The target is a SnoaL-like domain-containing protein from Actinomycetota.

Target sequence: MTNSNAAALKAAFAAADEGNPVPLVELYSDEMTWAGFTLEGTLRLYTKVEFLEAFGVLAKLDESRNEVVSVDVVGDDLVTANVRAYRRLAELELDTTIVMTHRFEDGKVTRGTDMCSATFEEFWAKTGLSV

Starting minibinder sequence: SEGMTAAEMKAELLKLIAEGKTDDALIMYAELRDKLEDRLMELQAELKALGNGPGEERKKVKAQIADTKAQIMDAKKITEAYLEKVAAEQ

Predicted complex (target, then binder):
Amino acid sequence: MTNSNAAALKAAFAAADEGNPVPLVELYSDEMTWAGFTLEGTLRLYTKVEFLEAFGVLAKLDESRNEVVSVDVVGDDLVTANVRAYRRLAELELDTTIVMTHRFEDGKVTRGTDMCSATFEEFWAKTGLSV
Amino acid sequence: SEGMTAAEMKAELLKLIAEGKTDDALIMYAELRDKLEDRLMELQAELKALGNGPGEERKKVKAQIADTKAQIMDAKKITEAYLEKVAAEQ
């Protein structure tokens, strides 16, 4: 059984994968924080604006795709997305799964994080790109 | 999870992982992360409020910040490793 938050997240990812990020951006609360991971291996909390600016780095890659494999409801407010992430810059290639957890409040994402492999982090470090 | 310390939540997370209770483990991870992020924000506000105050107090708060970040990273890595194992078994 899909709840409305899971359905909204799945639709938003599908739209973003087709080149329309607006549903995903609107699903994020203006007060959203994203728990991220600097290249120095420390935690950083990104604002919505900072997190969206990070998407600009993807435009510098030769290829960047995110395919939602599944979206699951966990508990009342938590929605996970299993996303196959493909990235390529010249000979550097990443093909991995990211588990993105989203906490919803009142139909908006208020907190999120990526759970990803060390190869994800190594890829970005090797590109020399940063946000 | 109400009234649990971060250490108790981590112990419960590890127990749920060992028992293969993936949904419960993800819930516990999210609660542990939220608790630690709240503490991190409180500590960062405390450090800002100290400004150029006593160096010993600032040093203690900075150590608490580093420890809190390490706990978040540890919980994250433990859960990531578990989810990779689950995915490989599919």

All structures and effects on binding described here are computed rather than measured.

How would swapping E to I at binder position 37 change the interaction with the target?

Prediction: It likely wouldn't change it. On binder helix 2, E37 rests against target L45 and forms a salt bridge with target R111. Isoleucine touches both but cannot pair charges, and binder D34 also loses its bridge to R111. The reference, meaning the best design so far, remains the starting sequence.

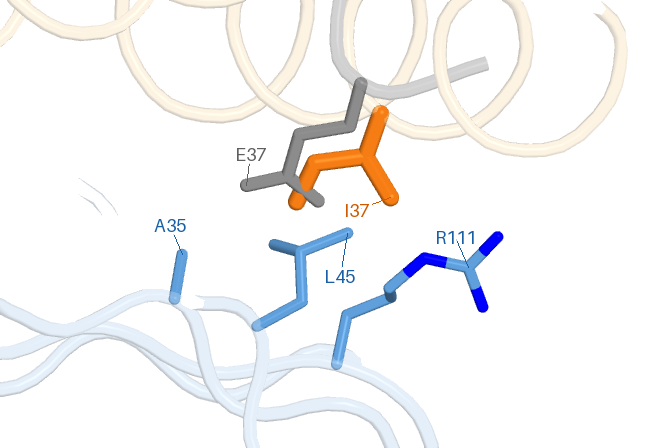
E to I at position 37, with the old side chain gray, the new one orange, and target A35, L45 and R111 blue. Here and below, any dashes link polar atoms that lie close in one sampled model; the description keeps to bonds found in a majority of the models.

Is K to Q at position 76 a swap that gains affinity?

Prediction: No, it reduces the expected affinity. K76, on binder helix 3, donates a hydrogen bond to the backbone of target D114. The shorter, neutral glutamine may be a poorer partner, though its placement is uncertain.

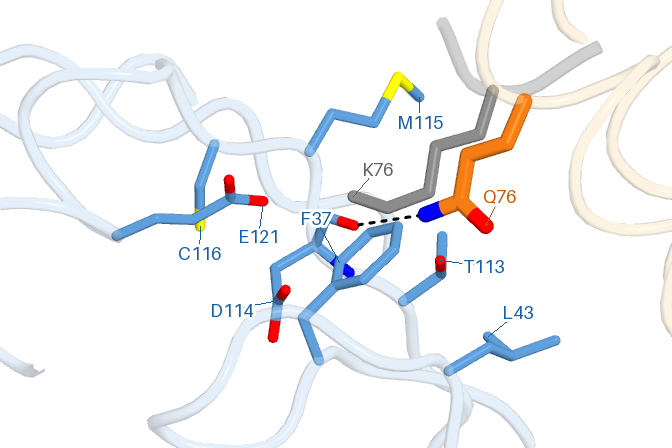
K to Q at position 76, with target F37, T113, D114 and M115.

Would a candidate with R to Y at position 33 bind more weakly than the reference, or more strongly?

Prediction: Probably neither. R33, on helix 2, hydrogen-bonds to target T101 but sits near the like charge of target R103. Tyrosine lies against target A35 and T113 and bonds to the backbone of G112. Nearby contacts rearrange, with no net benefit.

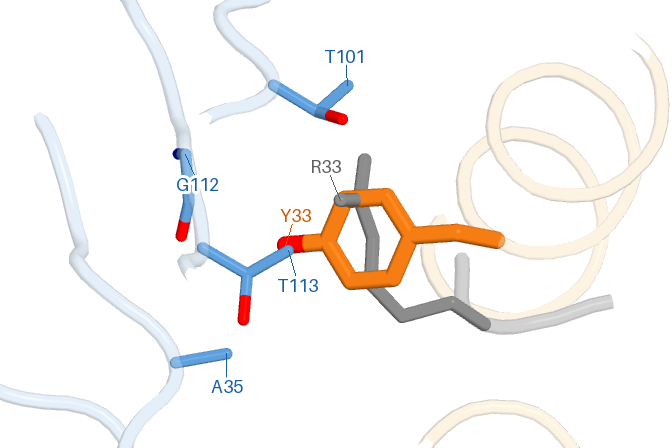
R to Y at position 33, with target A35, T101, G112 and T113.

Is a candidate with E to S at position 80 worse at binding than the reference?

Prediction: Yes, it is worse. E80, on helix 3, lies across target M115 and C116 and hydrogen-bonds to the latter's backbone. Serine may be too short to cover that surface, but the candidate cannot be positioned reliably.

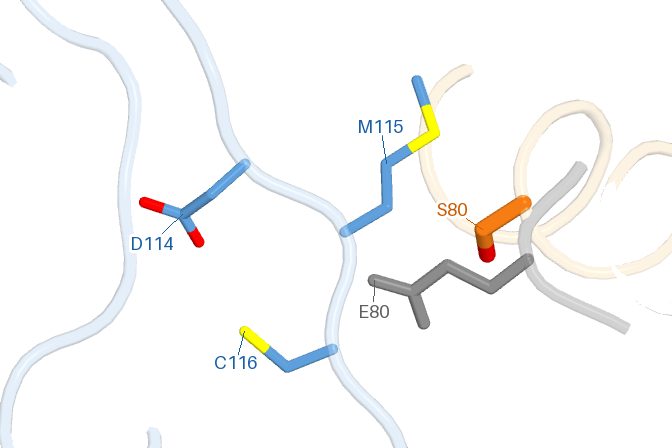
E to S at position 80, with target D114, M115 and C116.

What would Y to R at position 29 do to the interaction?

Prediction: It would weaken it greatly. The ring of Y29, on helix 2, leans on target M115. No dependable arrangement emerges for arginine, whose charge plausibly suits this nonpolar neighbor poorly.

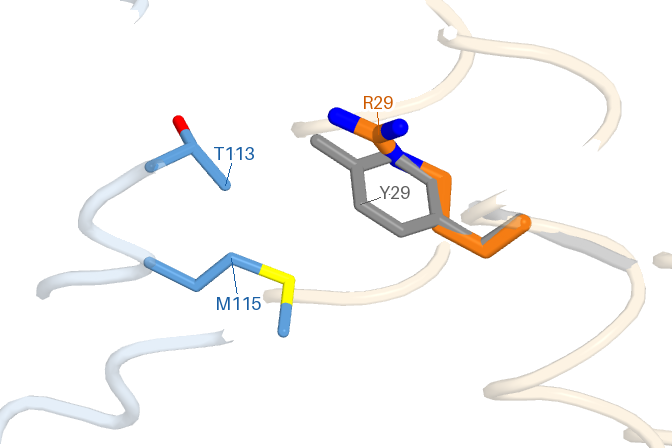
Y to R at position 29, laid onto the reference pose, with target T113 and M115.

Does combining D to E at position 23, K to R at position 77 and L to I at position 83 raise affinity?

Prediction: No, modelled affinity falls. In the reference, binder D23 grazes target V74, K77 pairs with target E121, and L83 meets target V99 and M115. The new geometry is unclear, and no single swap can be blamed.

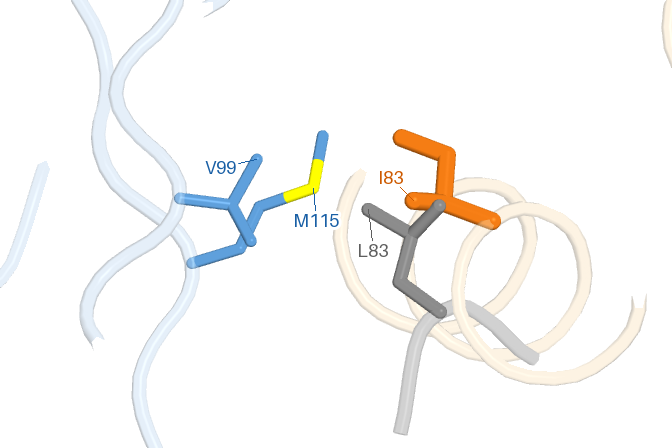
L to I at position 83, with target V99 and M115.

Would E to M at position 80 make binding weaker or stronger?

Prediction: Stronger, most likely. Methionine keeps the contacts with target M115 and C116 and also reaches V99. A long nonpolar chain seems to suit this patch enough to outweigh losing both the backbone hydrogen bond and the bridge from binder K77 to target E121. This candidate becomes the reference.

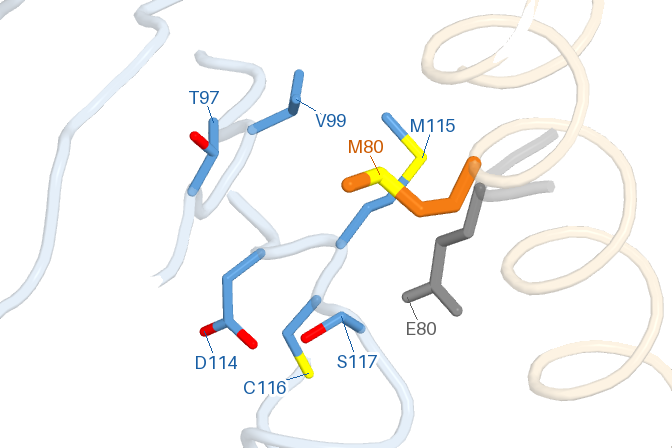
E to M at position 80, with target V99, M115 and C116.

Does E to K at position 37 leave a poorer binder than the reference?

Prediction: Yes, a far poorer one. Lysine's placement is unresolved, but reversing the charge would be expected to turn attraction to target R111 into repulsion.

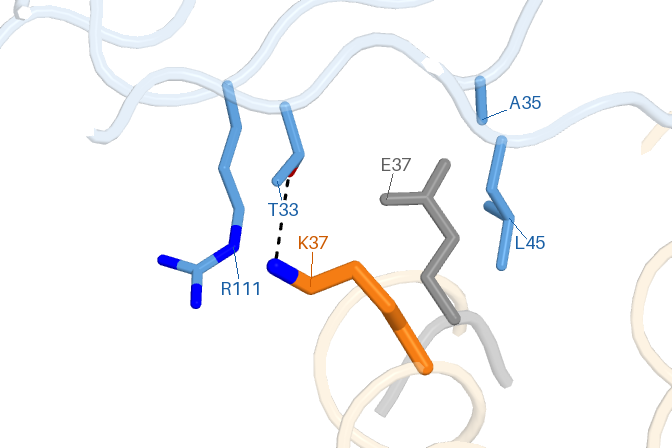
E to K at position 37, with target L45 and R111.

How would D to Y at position 34 affect the interaction?

Prediction: It would weaken it sharply. D34, on helix 2, forms salt bridges with target R103 and R111. A bulky neutral ring cannot replace them, which probably explains the drop, although the new pose is uncertain.

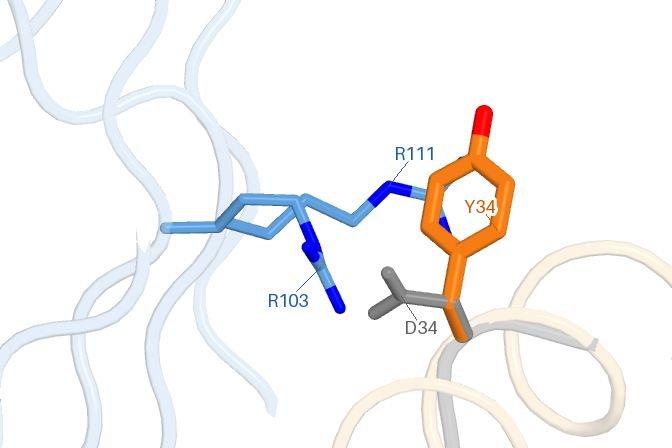
D to Y at position 34, laid onto the reference pose, with target R103 and R111.

Does L to F at position 26 improve affinity?

Prediction: No, computed affinity falls steeply. L26, on helix 2, sits against target V74. Phenylalanine is also nonpolar, so its larger, rigid shape may be the trouble, but there is no trustworthy pose to confirm crowding.

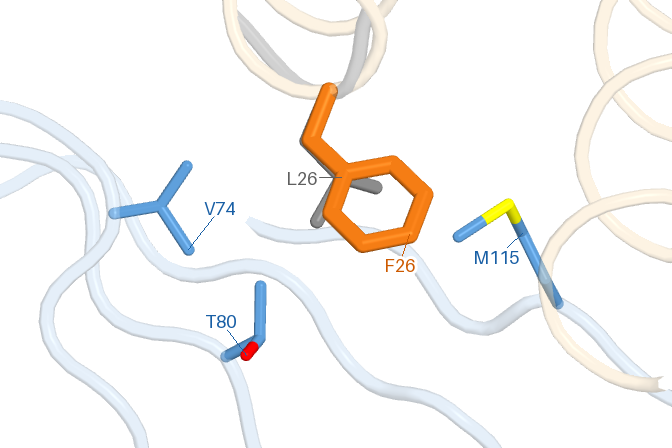
L to F at position 26, laid onto the reference pose, with target V74, T80 and M115.

Would a candidate with D to M at position 38 bind more weakly or more strongly?

Prediction: Much more weakly, most likely. D38, on helix 2, is another salt-bridge partner of target R111. Where methionine settles is unclear, but it has no charge to offer that arginine.

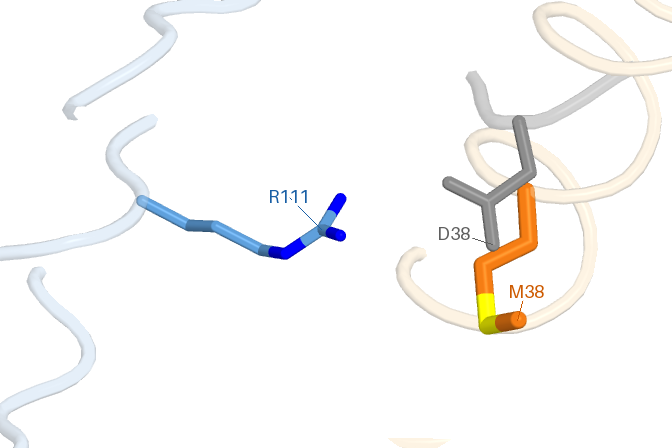
D to M at position 38, with target R111.

With binder M80 in place, is E to I at position 37 worse for binding than the reference?

Prediction: No, it is better. Isoleucine gives up the salt bridge but now fits against target T33 and A35 as well as L45 and R111. This broader packing may repay binder D34's lost bonds to R111. The contacts do not explain why having M80 changes the result. The swap is carried forward.

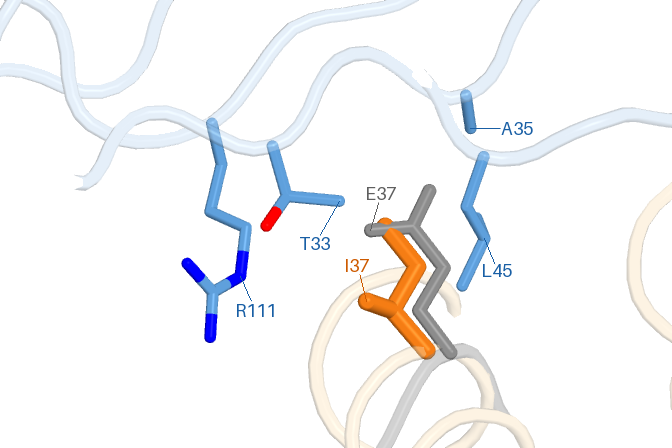
E to I at position 37, with target T33, A35, L45 and R111.

How would D to E at position 38 change the interaction?

Prediction: It would weaken it greatly. Glutamate keeps the charge yet only brushes target R111, and binder E31 loses a bridge to target R103. Since methionine also fares badly, this position appears to need aspartate's length as well as its charge.

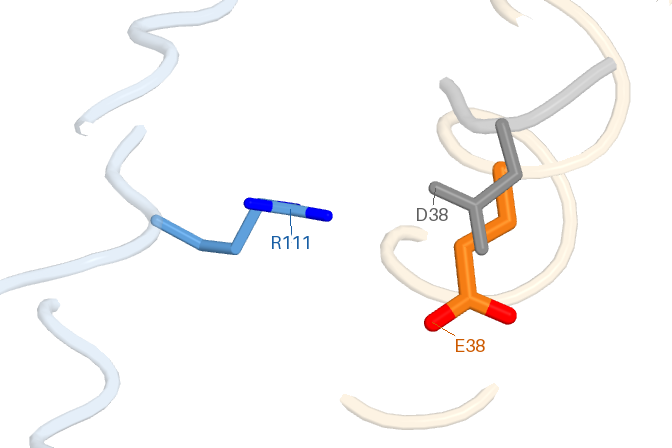
D to E at position 38, with target R111.

Is R to A at position 33 a swap that gains affinity?

Prediction: Yes, expected affinity improves greatly. Alanine gives up hydrogen bonds to target T101 and T113, scarcely reaching the latter, but removes a positive charge beside target R103. Tyrosine removes that charge too, without benefit in the starting design, so small size probably matters as well. This candidate is the new reference.

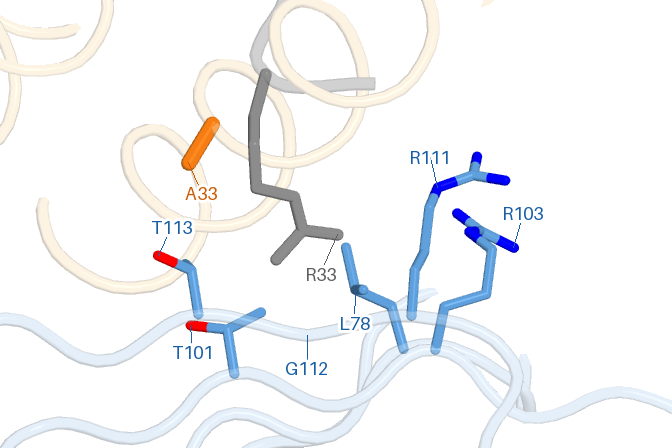
R to A at position 33, with target T101, R103 and T113.

On this reference, would K to Q at position 76 make binding weaker or stronger?

Prediction: Weaker again, most likely. Glutamine preserves the hydrogen bonds to target T113 and the D114 backbone and still touches M115, but loses contact with target F37. Lysine's reach, and perhaps its charge, seems to add something beyond those bonds.

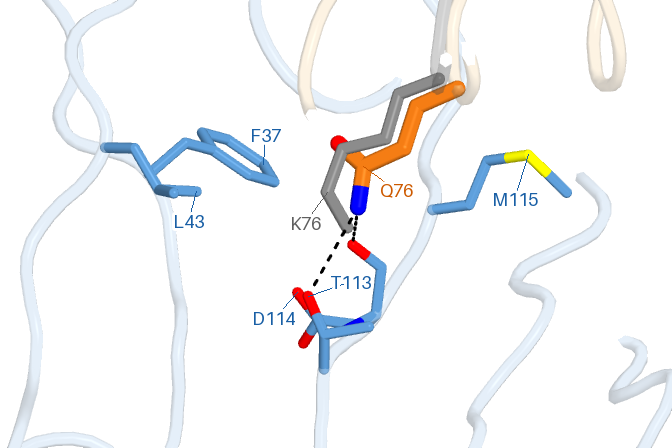
K to Q at position 76, with target F37, T113, D114 and M115.

Is a candidate with A to E at position 11, E to D at position 31 and T to V at position 68 worse at binding than the reference?

Prediction: No, it is better. Position 31, on helix 2, trades contact with target V74 for a salt bridge to target R103, while binder D23 and L26 regain V74. Positions 11 and 68, on helices 1 and 3, make no lasting target contact. D31 is a plausible contributor, but its effect is not isolated. All three swaps are kept.

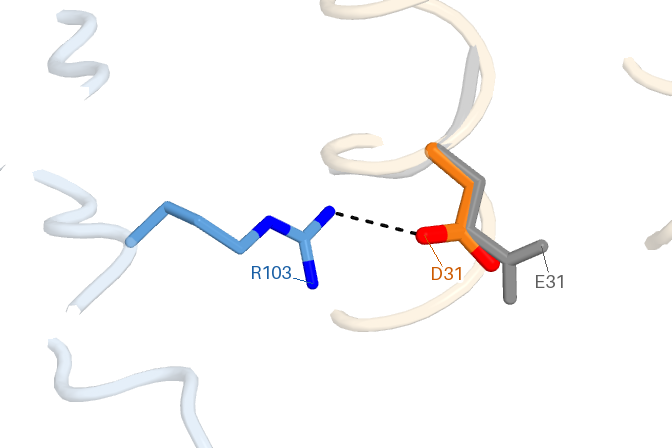
E to D at position 31, with the old binder laid onto the new pose beside target R103.

What would L to S at position 83 do to the interaction?

Prediction: It would weaken it severely. L83, on helix 3, nestles against target V99, whereas the small, polar serine merely skims target M115, C116 and S117. Lost hydrophobic packing is the likely cause.

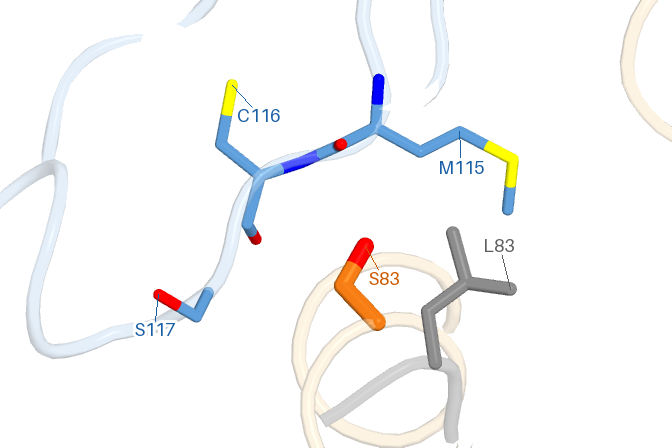
L to S at position 83, with the old binder laid onto the new pose beside target M115, C116 and S117.

Does D to N at position 34 raise affinity?

Prediction: No, modelled affinity drops sharply. Asparagine hydrogen-bonds to target R111, but the salt bridges to R103 and R111 are gone. The two side chains have nearly the same shape, which points to charge as the requirement.

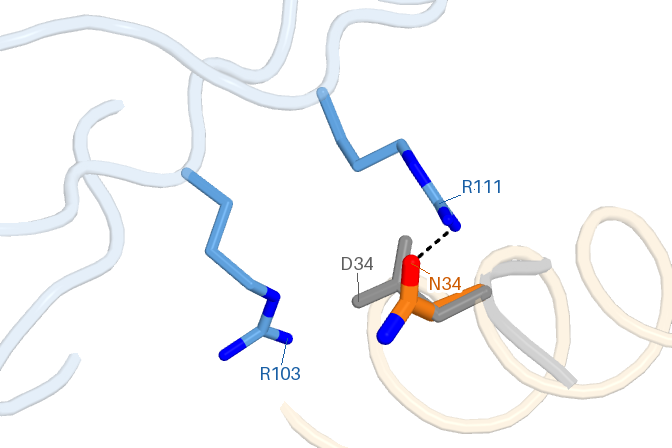
D to N at position 34, with target R103 and R111.

Would a candidate with M to R at position 73 bind more weakly or more strongly?

Prediction: Probably neither; the two are roughly equal. M73, on helix 3, rests on target F37 and L43. Arginine instead bonds to the backbone of target G41 and pairs with target E121. The polar gains seem to balance the lost packing, and the reference keeps M73.

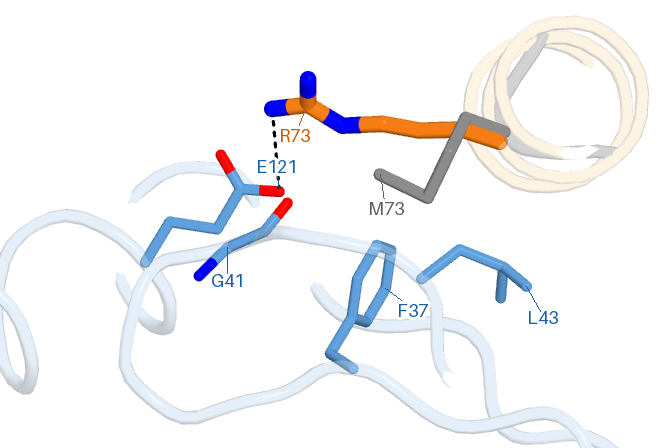
M to R at position 73, with target F37, G41, L43 and E121.

The best design overall carries E11, D31, A33, I37, V68 and M80, and is predicted to bind far better than the start.

Final sequence: SEGMTAAEMKEELLKLIAEGKTDDALIMYADLADKLIDRLMELQAELKALGNGPGEERKKVKAQIADVKAQIMDAKKITMAYLEKVAAEQ

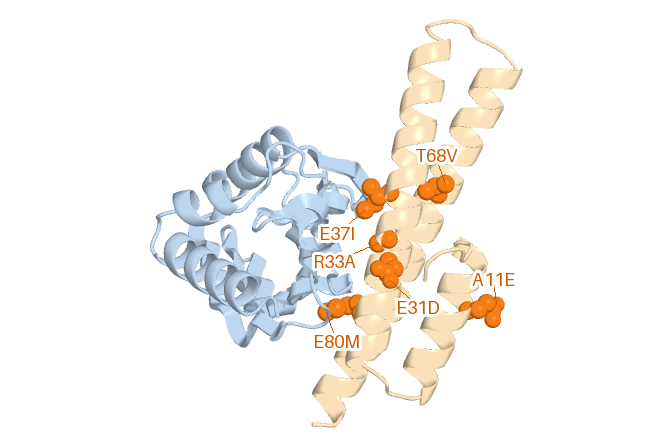
The final complex, with the target pale blue, the binder pale orange, and side chains that differ from the start as orange spheres.

The predictions favor a binder that meets this target with helices 2 and 3. On helix 2, they favor aspartates facing the target's arginines: D34 for R103 and R111, D38 for R111 and, less certainly, D31 for R103. Around these, they prefer a small alanine at 33, leucine at 26 against target V74, tyrosine at 29 against target M115 and, once binder M80 is present, isoleucine at 37 against target A35 and L45.

On helix 3, they favor nonpolar M80 and L83 over the target patch around V99 and M115, and a long, positive K76 reaching target F37 and D114. Binder position 73 accepts either methionine or arginine. The changes to avoid, by these predictions, are a positive charge at 29 or 37, phenylalanine at 26, a neutral residue at 34 or 38, a longer acid at 38, glutamine at 76, and serine at 80 or 83.